# Designing an antibody against a YdcH family protein

The target is a YdcH family protein from Brevundimonas sp.

Target sequence: NHRNVIPHGRHPGAQSTGPLDKEAQAMTIEARIRELGNRHRNLDTAIQKETTHPATDPLYLKSLKLRKLRLKEQIAGLERQSG

Starting antibody Fv, numbered sequentially along each chain: VH: EVQLVQSGAEVKKPGASVKVSCKASGYTYTPPIYYWVRQAPGQGLEWIGEILTIVNFSNFNEKFKSRATLTVDTSTSTAYLELSSLRSEDTAVYYCARLHSDIYWGQGTLVTVSS VL: DIQMTQSPSSLSASVGDRVTITCKASQNIRDFLAWFQQKPGKAPKGLIRSSNALQSGVPSRFSGSGSGTDFTLTISSLQPEDFATYYCQQLLSIPSTFGQGTKVEIK

Predicted complex (target, then binder):
């Protein structure tokens, strides 16, 4: 799965809003936080490597840094939801 | 120099999905950013989304977020856009672009959605 | 979303003329602006990145300037192959957005 949306952990079928749905949703958010965290670390590594590259394009590097910041903000937002 | 070659034109019915490919040829230093843009007949350019290849992470224009999927096959240097639940207003030429040093564009893929 | 407004929407010019196209952003985009050229039925061709940096293989008659909200593409001496539509694109905010285009036609 290559979509970068937060997976919906809702069970199929009839409408369900009980405590188990909230617990499953929380587990889905936790998994998303871990996945985004891994991507943030990998992006940070890529930025560090690109910074040392002798032919680094400033637009490209700035674009990666902006995406890293947005990813950190997404993680922080999800953490507030789970807490 | 990088060239981006896109898959051929598609004709689809409303409700179907389309998957457009964008193969980078020539030298490619990973990790590039690929992004997708469409242009409906007689209309302006509309950015759909992007994928950061190294982390397989996509950002979307909210308009498309529920229907678009972006992927990359790094072994073939091919980026993909999949757009589901097609409507007639999705009729457009779809372009891929690759951002690393310079910005390179594919030749475009016409997707026609009609009953 | 950041709106990008180009002026003029179209213009007529002769070979050898100096052509100036402007692009205004609704918010400060620093130097995150690209220009590209598109001819009917052809792939877009990148011209300028980072507001003023010429892409590889683009003739030096093309130049870009500006930062913040106001940007200019200049063609110092228009050539027959330059009749095309030109677009600006901001690359700071998601979604990335485009000007409406400026069509340059032969007089």
């Amino acid at each position: 799965n290559h979509r970068n949306v937060i997976p919906h952990g809702r069970h199929p079928g009839a409408q369900s809003t009980g405590p188990l749905d909230k617990e499953a949703q929380a587990m889905t958010i936790e998994a998303r936080i871990r996945e985004l965290g891994n991507r943030h670390r990998n992006l940070d590594t890529a930025i560090q490597k690109e910074t040392t590259h002798p032919a680094t394009d400033p637009l490209y590097l700035k674009s990666l840094k902006l995406r890293k910041l947005r990813l950190k903000e997404q993680i922080a937002g999800l953490e507030r939801q789970s807490g | 120099e990088v060239q981006l070659v896109q898959s051929g034109a598609e004709v689809k019915k409303p409700g179907a999905s389309v998957k457009v490919s964008c193969k980078a040829s020539g030298y490619t230093y990973t990790p590039p950013i690929y992004y997708w843009v469409r242009q409906a007949p007689g209309q302006g350019l509309e950015w759909i989304g992007e994928i950061l290849t190294i982390v397989n992470f996509s950002n979307f224009n909210e308009k498309f977020k529920s229907r678009a999927t972006l992927t990359v096959d790094t072994s073939t240097s091919t980026a993909y856009l999949e757009l589901s639940s097609l409507r007639s207003e999705d009729t457009a030429v779809y372009y891929c672009a690759r951002l690393h040093s310079d910005i390179y564009w594919g030749q475009g893929t016409l997707v026609t959605v009609s009953s | 979303d950041i709106q990008m407004t180009q002026s003029p929407s179209s213009l007529s010019a002769s070979v050898g003329d100096r052509v100036t196209i402007t692009c205004k952003a609704s918010q400060n985009i620093r130097d995150f602006l690209a220009w590209f050229q598109q001819k009917p039925g052809k792939a877009p061709k990148g011209l300028i990145r980072s507001s003023n940096a010429l892409q590889s293989g683009v003739p030096s008659r093309f130049s870009g300037s500006g930062s913040g909200t106001d940007f200019t593409l200049t063609i110092s001496s228009l050539q027959p192959e330059d009749f095309a539509t030109y677009y600006c694109q901001q690359l700071l905010s998601i979604p990335s957005t485009f000007g409406q285009g400026t069509k340059v036609e032969i007089k």

All structures and changes in binding described here are predicted, not measured.

## The light-chain loops and heavy-chain CDR-H1

Would you expect light-chain R30E to help this binder engage the target? No, predicted engagement is about the same. Arg30, in CDR-L1, has no lasting contact, whereas the glutamate forms a salt bridge with target Lys62 as the pose shifts. That lysine already pairs with light-chain Asp31, so another acid may add little. The starting design remains the template, the best design so far.

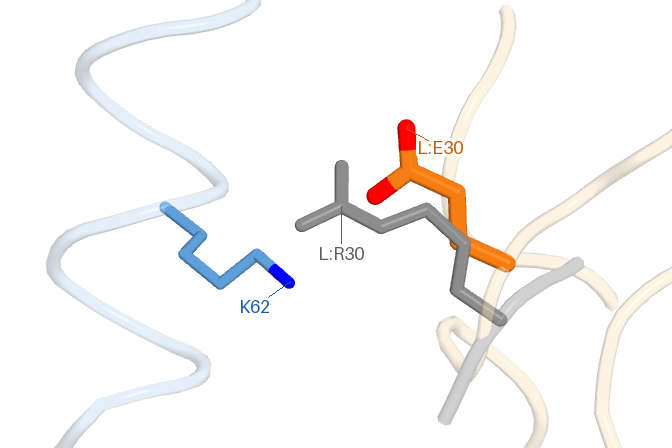
Light-chain R30E with target Lys62, showing the old side chain in gray, the new one in orange and the target in blue. These views use one predicted model apiece and draw its polar contacts as dashes; the text counts only contacts that most of the models share.

If heavy-chain P32F/light-chain I94Q went into the binder, would the complex be more or less stable? Far less stable, by prediction. In the template, Pro32 grazes target Tyr60 and Ile94 rests against target Arg70. The variant cannot be placed reliably on the target, so its contacts are unknown, and neither change can be singled out.

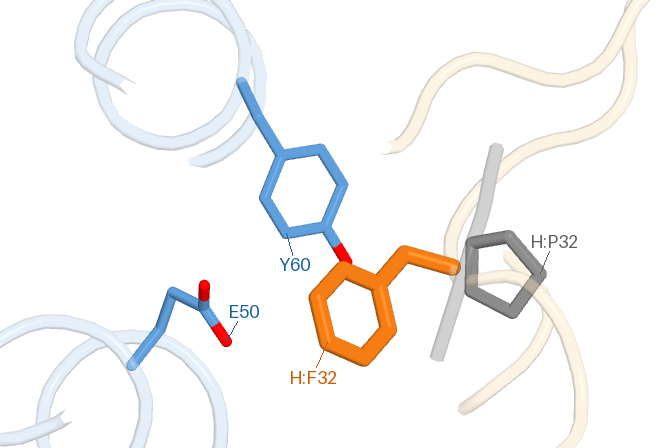
Heavy-chain P32F laid onto the template's pose, with target Glu50 and Tyr60.

Does light-chain R30N strengthen binding? No, predicted binding stays about the same, and the template stands. Neither arginine nor asparagine holds a steady contact here. With basic, acidic and neutral residues faring alike, this position seems tolerant.

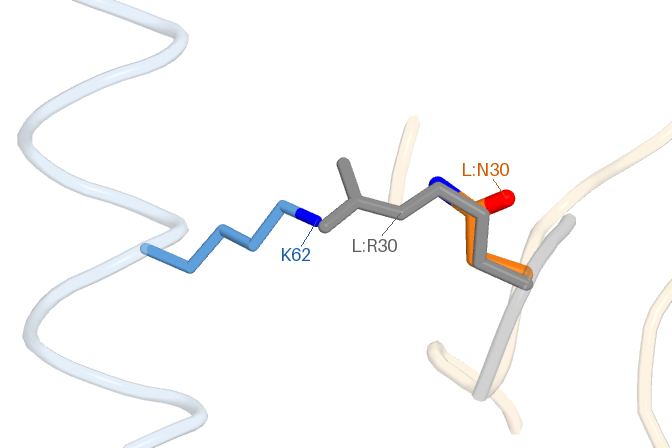
Light-chain R30N with target Lys62.

Weaker or stronger: the binder with light-chain L91D? Much stronger in the prediction, and this variant becomes the template. Leu91, in CDR-L3, only brushes target Arg67. The aspartate forms salt bridges with target Arg67 and Arg70, plus a backbone hydrogen bond to Arg70.

The pose also shifts: heavy-chain Glu50 gains a salt bridge to target Arg70 and heavy-chain Ile33 meets target Arg67, while light-chain Leu92 leaves target Leu66. The likely benefit is negative charge placed beside arginines that lie a helical turn apart.

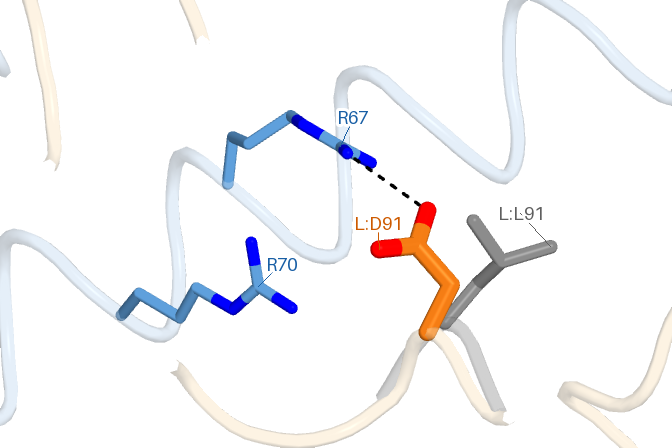
Light-chain L91D with target Arg67 and Arg70, the old binder laid onto the new pose.

## The heavy-chain loops and light-chain CDR-L2

Should the heavy-chain P32A/S58K variant bind worse than the template? No, it is expected to bind better, and both changes carry forward. Ala32 grazes target Tyr60 as the proline does, and Lys58 just reaches target Arg39, where the serine has no steady contact. Heavy-chain Tyr29 gains a hydrogen bond to target Glu50 and contact with target Ala55, while heavy-chain Thr30 and Pro31 lose contacts. The altered loops may sit differently, but the contacts do not reveal which change helps.

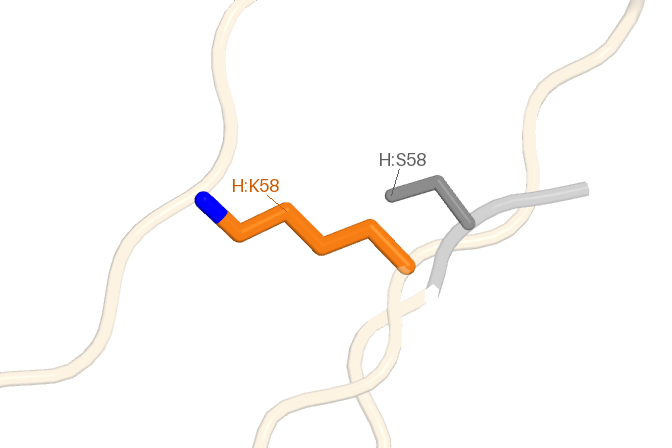
Heavy-chain S58K, with no target residue close enough to be drawn.

What is your best estimate: does heavy-chain L52K/S101G strengthen, weaken or preserve binding? It greatly weakens predicted binding. In the template, Leu52 lies against target Leu43 and Arg67, and Ser101 against target Asp57. No dependable pose emerges for the variant. Lysine would bring positive charge to a partly nonpolar site beside an arginine, a plausible cost, though the glycine may also contribute.

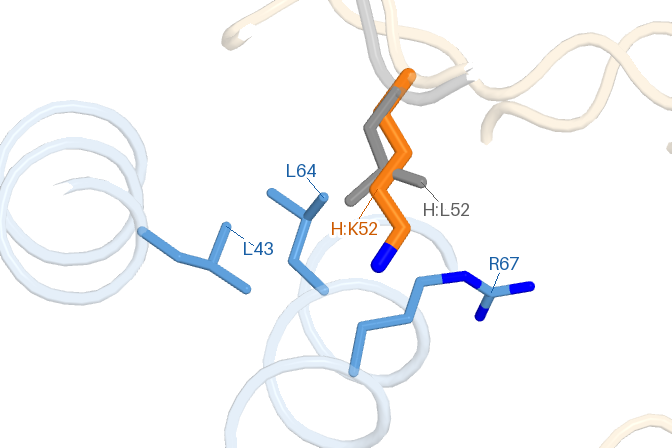
Heavy-chain L52K laid onto the template's pose, with target Leu43, Leu64 and Arg67.

Would you expect heavy-chain Y29N/light-chain A53I to help engagement? No, modelled engagement seems unaffected, so the template stays. Tyr29 touches target Glu50, His53 and Ala55, and the asparagine gives up all of this. Meanwhile, Ile53 settles against target Leu59, which the alanine scarcely reaches. A loss and a gain may cancel, or both may be minor.

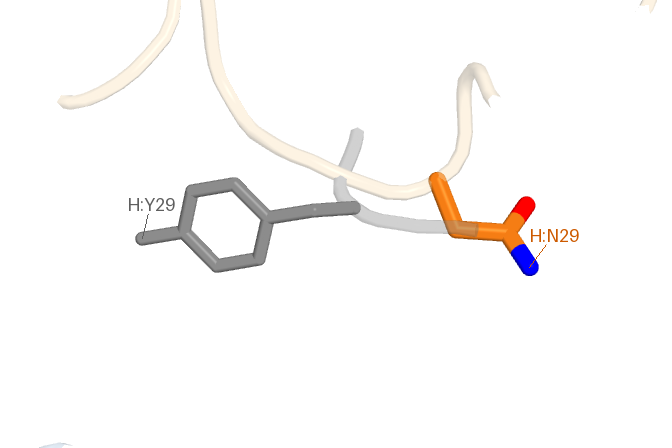
Heavy-chain Y29N, the old binder laid onto the new pose, with no target residue close enough to be drawn.

With heavy-chain S101F/light-chain S50T, would the complex be more or less stable? Less stable, as computed. Phe101 keeps the contact with target Asp57 and adds a backbone hydrogen bond to it. Thr50 trades the serine's hydrogen bond to target Lys62 for contact with target Leu59. The lost bond or the bulky ring beside a charged loop residue could be responsible.

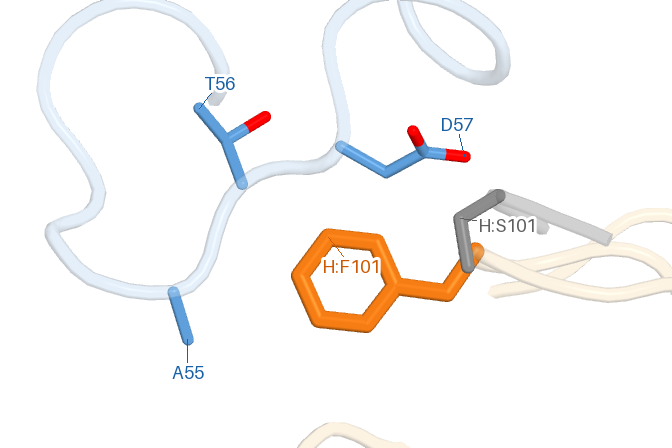
Heavy-chain S101F with target Ala55, Thr56 and Asp57.

## Heavy-chain CDR-H2 and the light chain along the target's helices

Does heavy-chain L52A strengthen binding? No, predicted binding becomes far weaker. Leucine reaches target Leu43 and Arg67, while alanine makes no lasting contact, and heavy-chain Phe57 also loses target Arg39. New CDR-H1 contacts with target Tyr60 do not compensate. Because this change comes alone, it is good evidence that Leu52 matters, probably by filling nonpolar space against the helices.

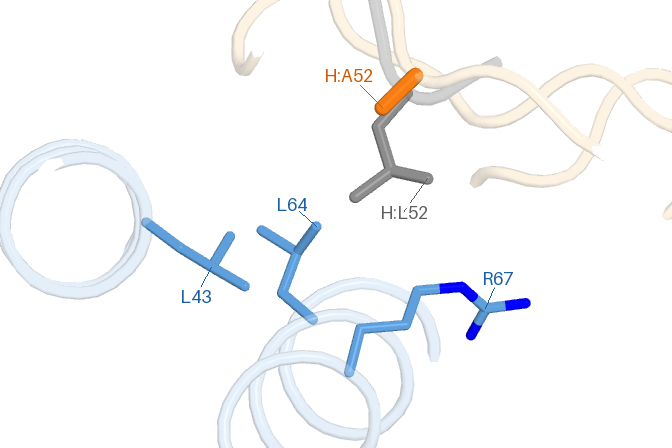
Heavy-chain L52A with target Leu43, Leu64 and Arg67.

Weaker or stronger: the binder with heavy-chain F57E/light-chain D91Y? Weaker, by prediction. Glu57 keeps the phenylalanine's contact with target Arg39 and adds a salt bridge. Tyr91 retains the backbone hydrogen bond to target Arg70 but loses the salt bridges to target Arg67 and Arg70. That loss may outweigh the new charge pair, although the changes are not tested separately.

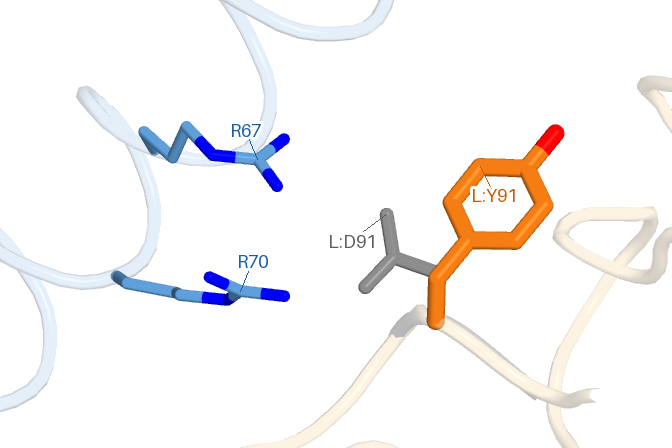
Light-chain D91Y with target Arg67 and Arg70.

Should heavy-chain I54A/light-chain I94L bind worse than the template? Yes, it is predicted to be worse. Ile54 sits against target Ala46, which the shorter alanine hardly reaches. Leu94 preserves the isoleucine's contact with target Arg70. Reduced packing at position 54 is the more visible explanation, but the altered shape at 94 could also count.

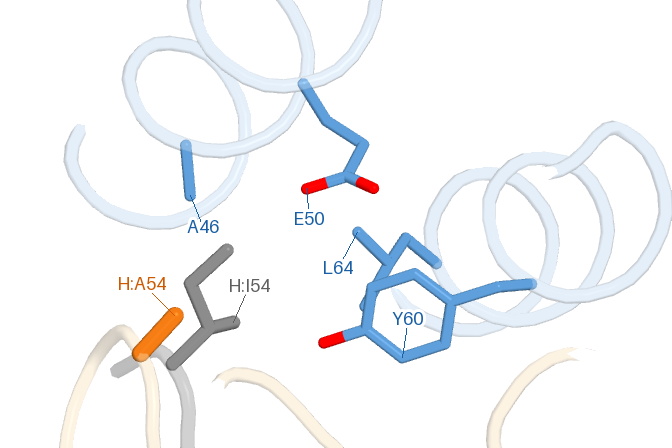
Heavy-chain I54A with target Ala46, Glu50, Tyr60 and Leu64.

By your estimate, does heavy-chain I54T/K58I strengthen, weaken or preserve binding? It weakens it greatly, by this computed estimate. Thr54 keeps only a trace of the contact with target Ala46, and Ile58 skims target Arg39 as the lysine does. Heavy-chain Leu52, Val55 and Phe57 lose contact with target Arg67, Leu43 and Arg39, respectively, suggesting that the pair loosens CDR-H2 as a whole.

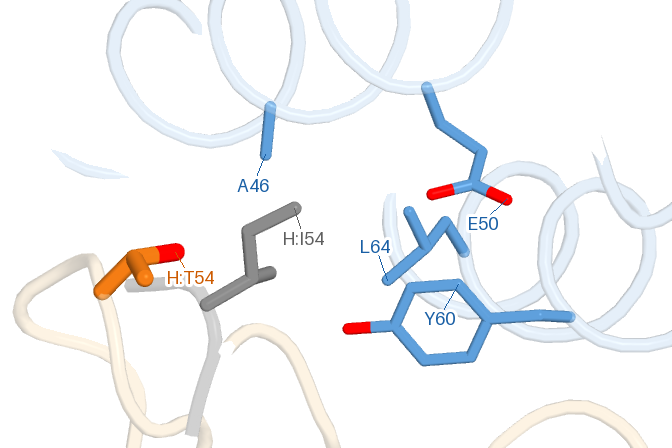
Heavy-chain I54T with target Ala46, Glu50, Tyr60 and Leu64.

Would you expect heavy-chain I54F/light-chain D91L to help engagement? No, it is predicted to hinder it severely. The pose shifts, and Phe54, despite its size, loses the contact with target Ala46. Leu91 merely brushes target Leu66 and Arg67, giving up the aspartate's salt bridges and backbone hydrogen bond. Either loss could contribute.

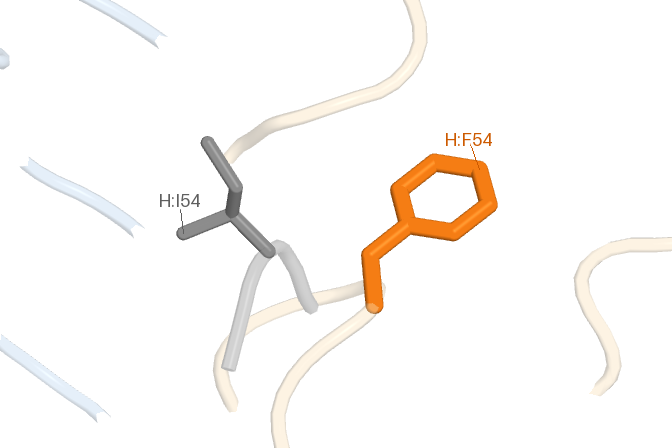
Heavy-chain I54F, the old binder laid onto the new pose, with no target residue close enough to be drawn.

If heavy-chain I54L/light-chain R49K went in, would the complex be more or less stable? Far less stable, as modelled. Leu54 loses target Ala46, and its CDR-H2 neighbours lose contacts with target Leu43 and Arg67. Lys49, in the framework, still lies against target Leu59 but lacks the arginine's hydrogen bonds to that residue's backbone and to target Ser63. Both changes look conservative, yet they alter branching or hydrogen-bond geometry, which may explain the result.

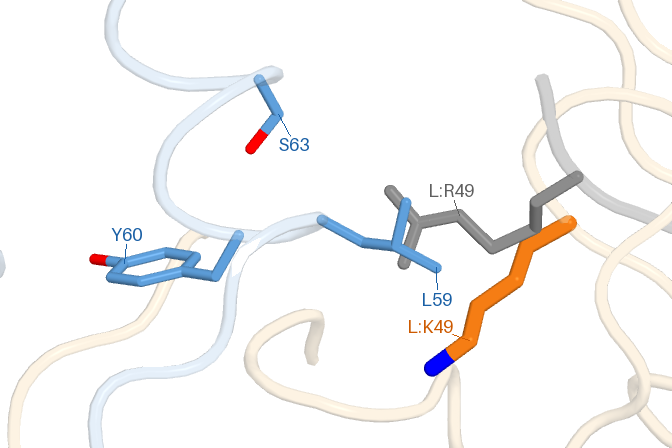
Light-chain R49K with target Leu59, Tyr60 and Ser63.

## CDR-H2, CDR-H3 and the neighbouring light-chain surface

Does heavy-chain F57D/D102G strengthen binding? Yes, predicted binding improves, and this variant becomes the template. Heavy-chain Asp57 keeps the phenylalanine's contact with target Arg39 and adds a salt bridge. Gly102 lightly touches target Asp57, whereas Asp102 has no steady contact. Heavy-chain Ile33, Leu52 and Val55 gain packing, though light-chain Arg49 loses hydrogen bonds.

Pairing an acid with target Arg39 and removing one near target Asp57 are both plausible benefits. Neither is isolated, and the earlier variant containing heavy-chain F57E shows that this salt bridge does not guarantee a gain.

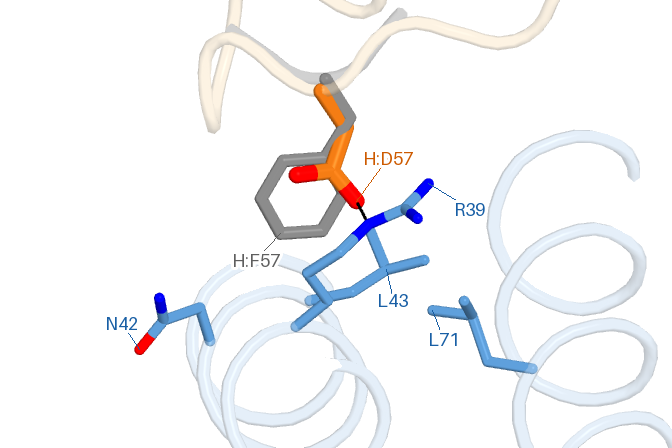
Heavy-chain F57D with target Arg39, Asn42, Leu43 and Leu71.

Weaker or stronger: the binder with heavy-chain S101H/light-chain R49Y? Neither, by prediction, so the template is kept. His101 retains the serine's backbone hydrogen bond to target Asp57 and adds further hydrogen bonding and packing there. Tyr49 stays against target Leu59 but loses the arginine's salt bridge to target Asp57. One way of holding that aspartate may substitute for another.

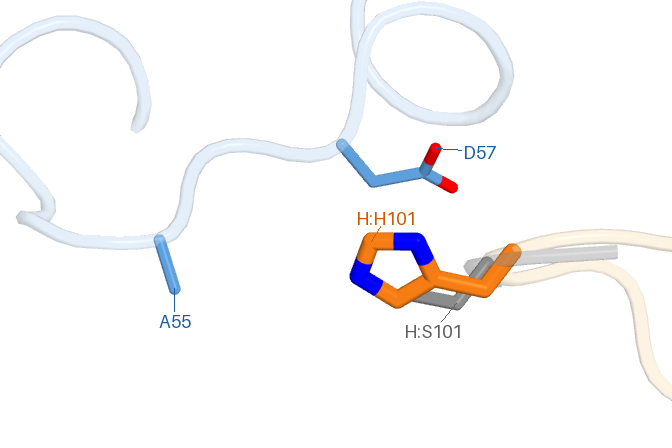
Heavy-chain S101H with target Ala55 and Asp57.

Should heavy-chain I54P/light-chain D91L bind worse than the template? No, it is expected to bind about the same, and the template stays. Pro54 loses target Ala46, while Leu91 gives up the bonds to target Arg67 and Arg70 and only skims target Leu59 and Leu66. Heavy-chain Pro31, Leu99 and His100 gain contacts, but others are lost. The contacts do not explain this tolerance, which cautions against treating Ile54 or Asp91 as indispensable.

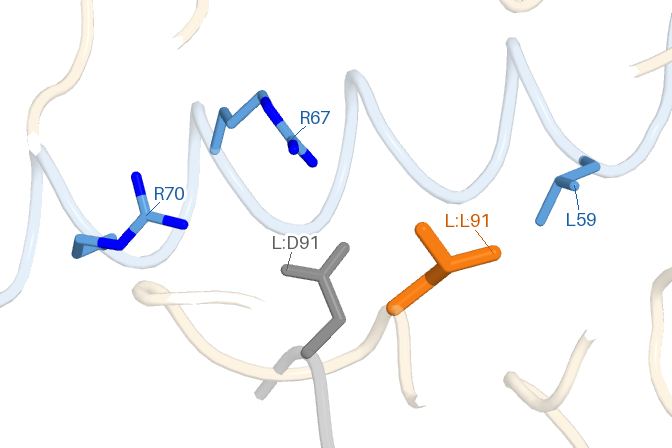
Light-chain D91L with target Leu59, Arg67 and Arg70.

## The whole interface

The best design carries light-chain L91D and heavy-chain P32A/F57D/S58K/D102G. It is predicted to bind far better than the starting design, with a confidently modelled interface.

Final sequence: VH: EVQLVQSGAEVKKPGASVKVSCKASGYTYTPAIYYWVRQAPGQGLEWIGEILTIVNDKNFNEKFKSRATLTVDTSTSTAYLELSSLRSEDTAVYYCARLHSGIYWGQGTLVTVSS VL: DIQMTQSPSSLSASVGDRVTITCKASQNIRDFLAWFQQKPGKAPKGLIRSSNALQSGVPSRFSGSGSGTDFTLTISSLQPEDFATYYCQQDLSIPSTFGQGTKVEIK

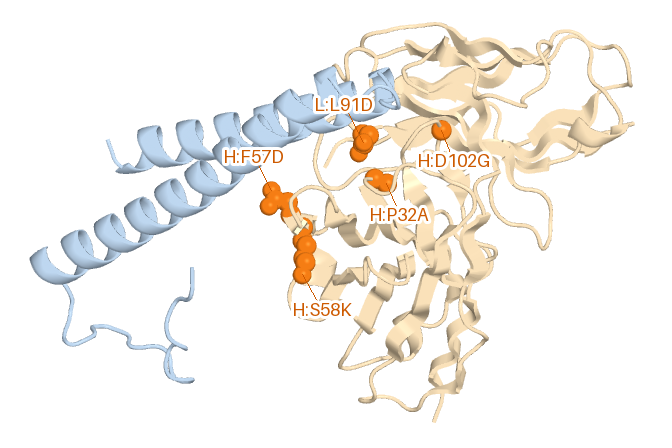
The final complex, with the target in pale blue, the binder in pale orange and side chains that differ from the start as orange spheres.

The predictions favor acids facing the basic residues on the target's helices. Light-chain Asp91 and heavy-chain Glu50 pair with target Arg67 and Arg70, heavy-chain Asp57 with target Arg39, and light-chain Asp31 with target Lys62. Only Asp91 has a benefit shown in isolation, and its value appears to depend on the surrounding sequence.

They also favor well-fitted nonpolar side chains between those charges. Heavy-chain Leu52, against target Leu43, Leu64 and Arg67, has the clearest support. Heavy-chain Ile33 and Leu99 cover target Tyr60, and light-chain Phe32 and Leu92 cover target Leu66. Isoleucine is the safest choice at heavy-chain 54, opposite target Ala46, although every replacement comes with another change and the proline variant holds level. In the target's loop, Asp57 appears to suit a basic or hydrogen-bonding partner at light-chain 49 or heavy-chain 101.

The predictions argue against shrinking heavy-chain Leu52, probably against making it positive, and against combinations that draw CDR-H2 away from target Leu43 and Arg67. They give little reason to add an acid at light-chain 30, where a new salt bridge leaves predicted binding about the same.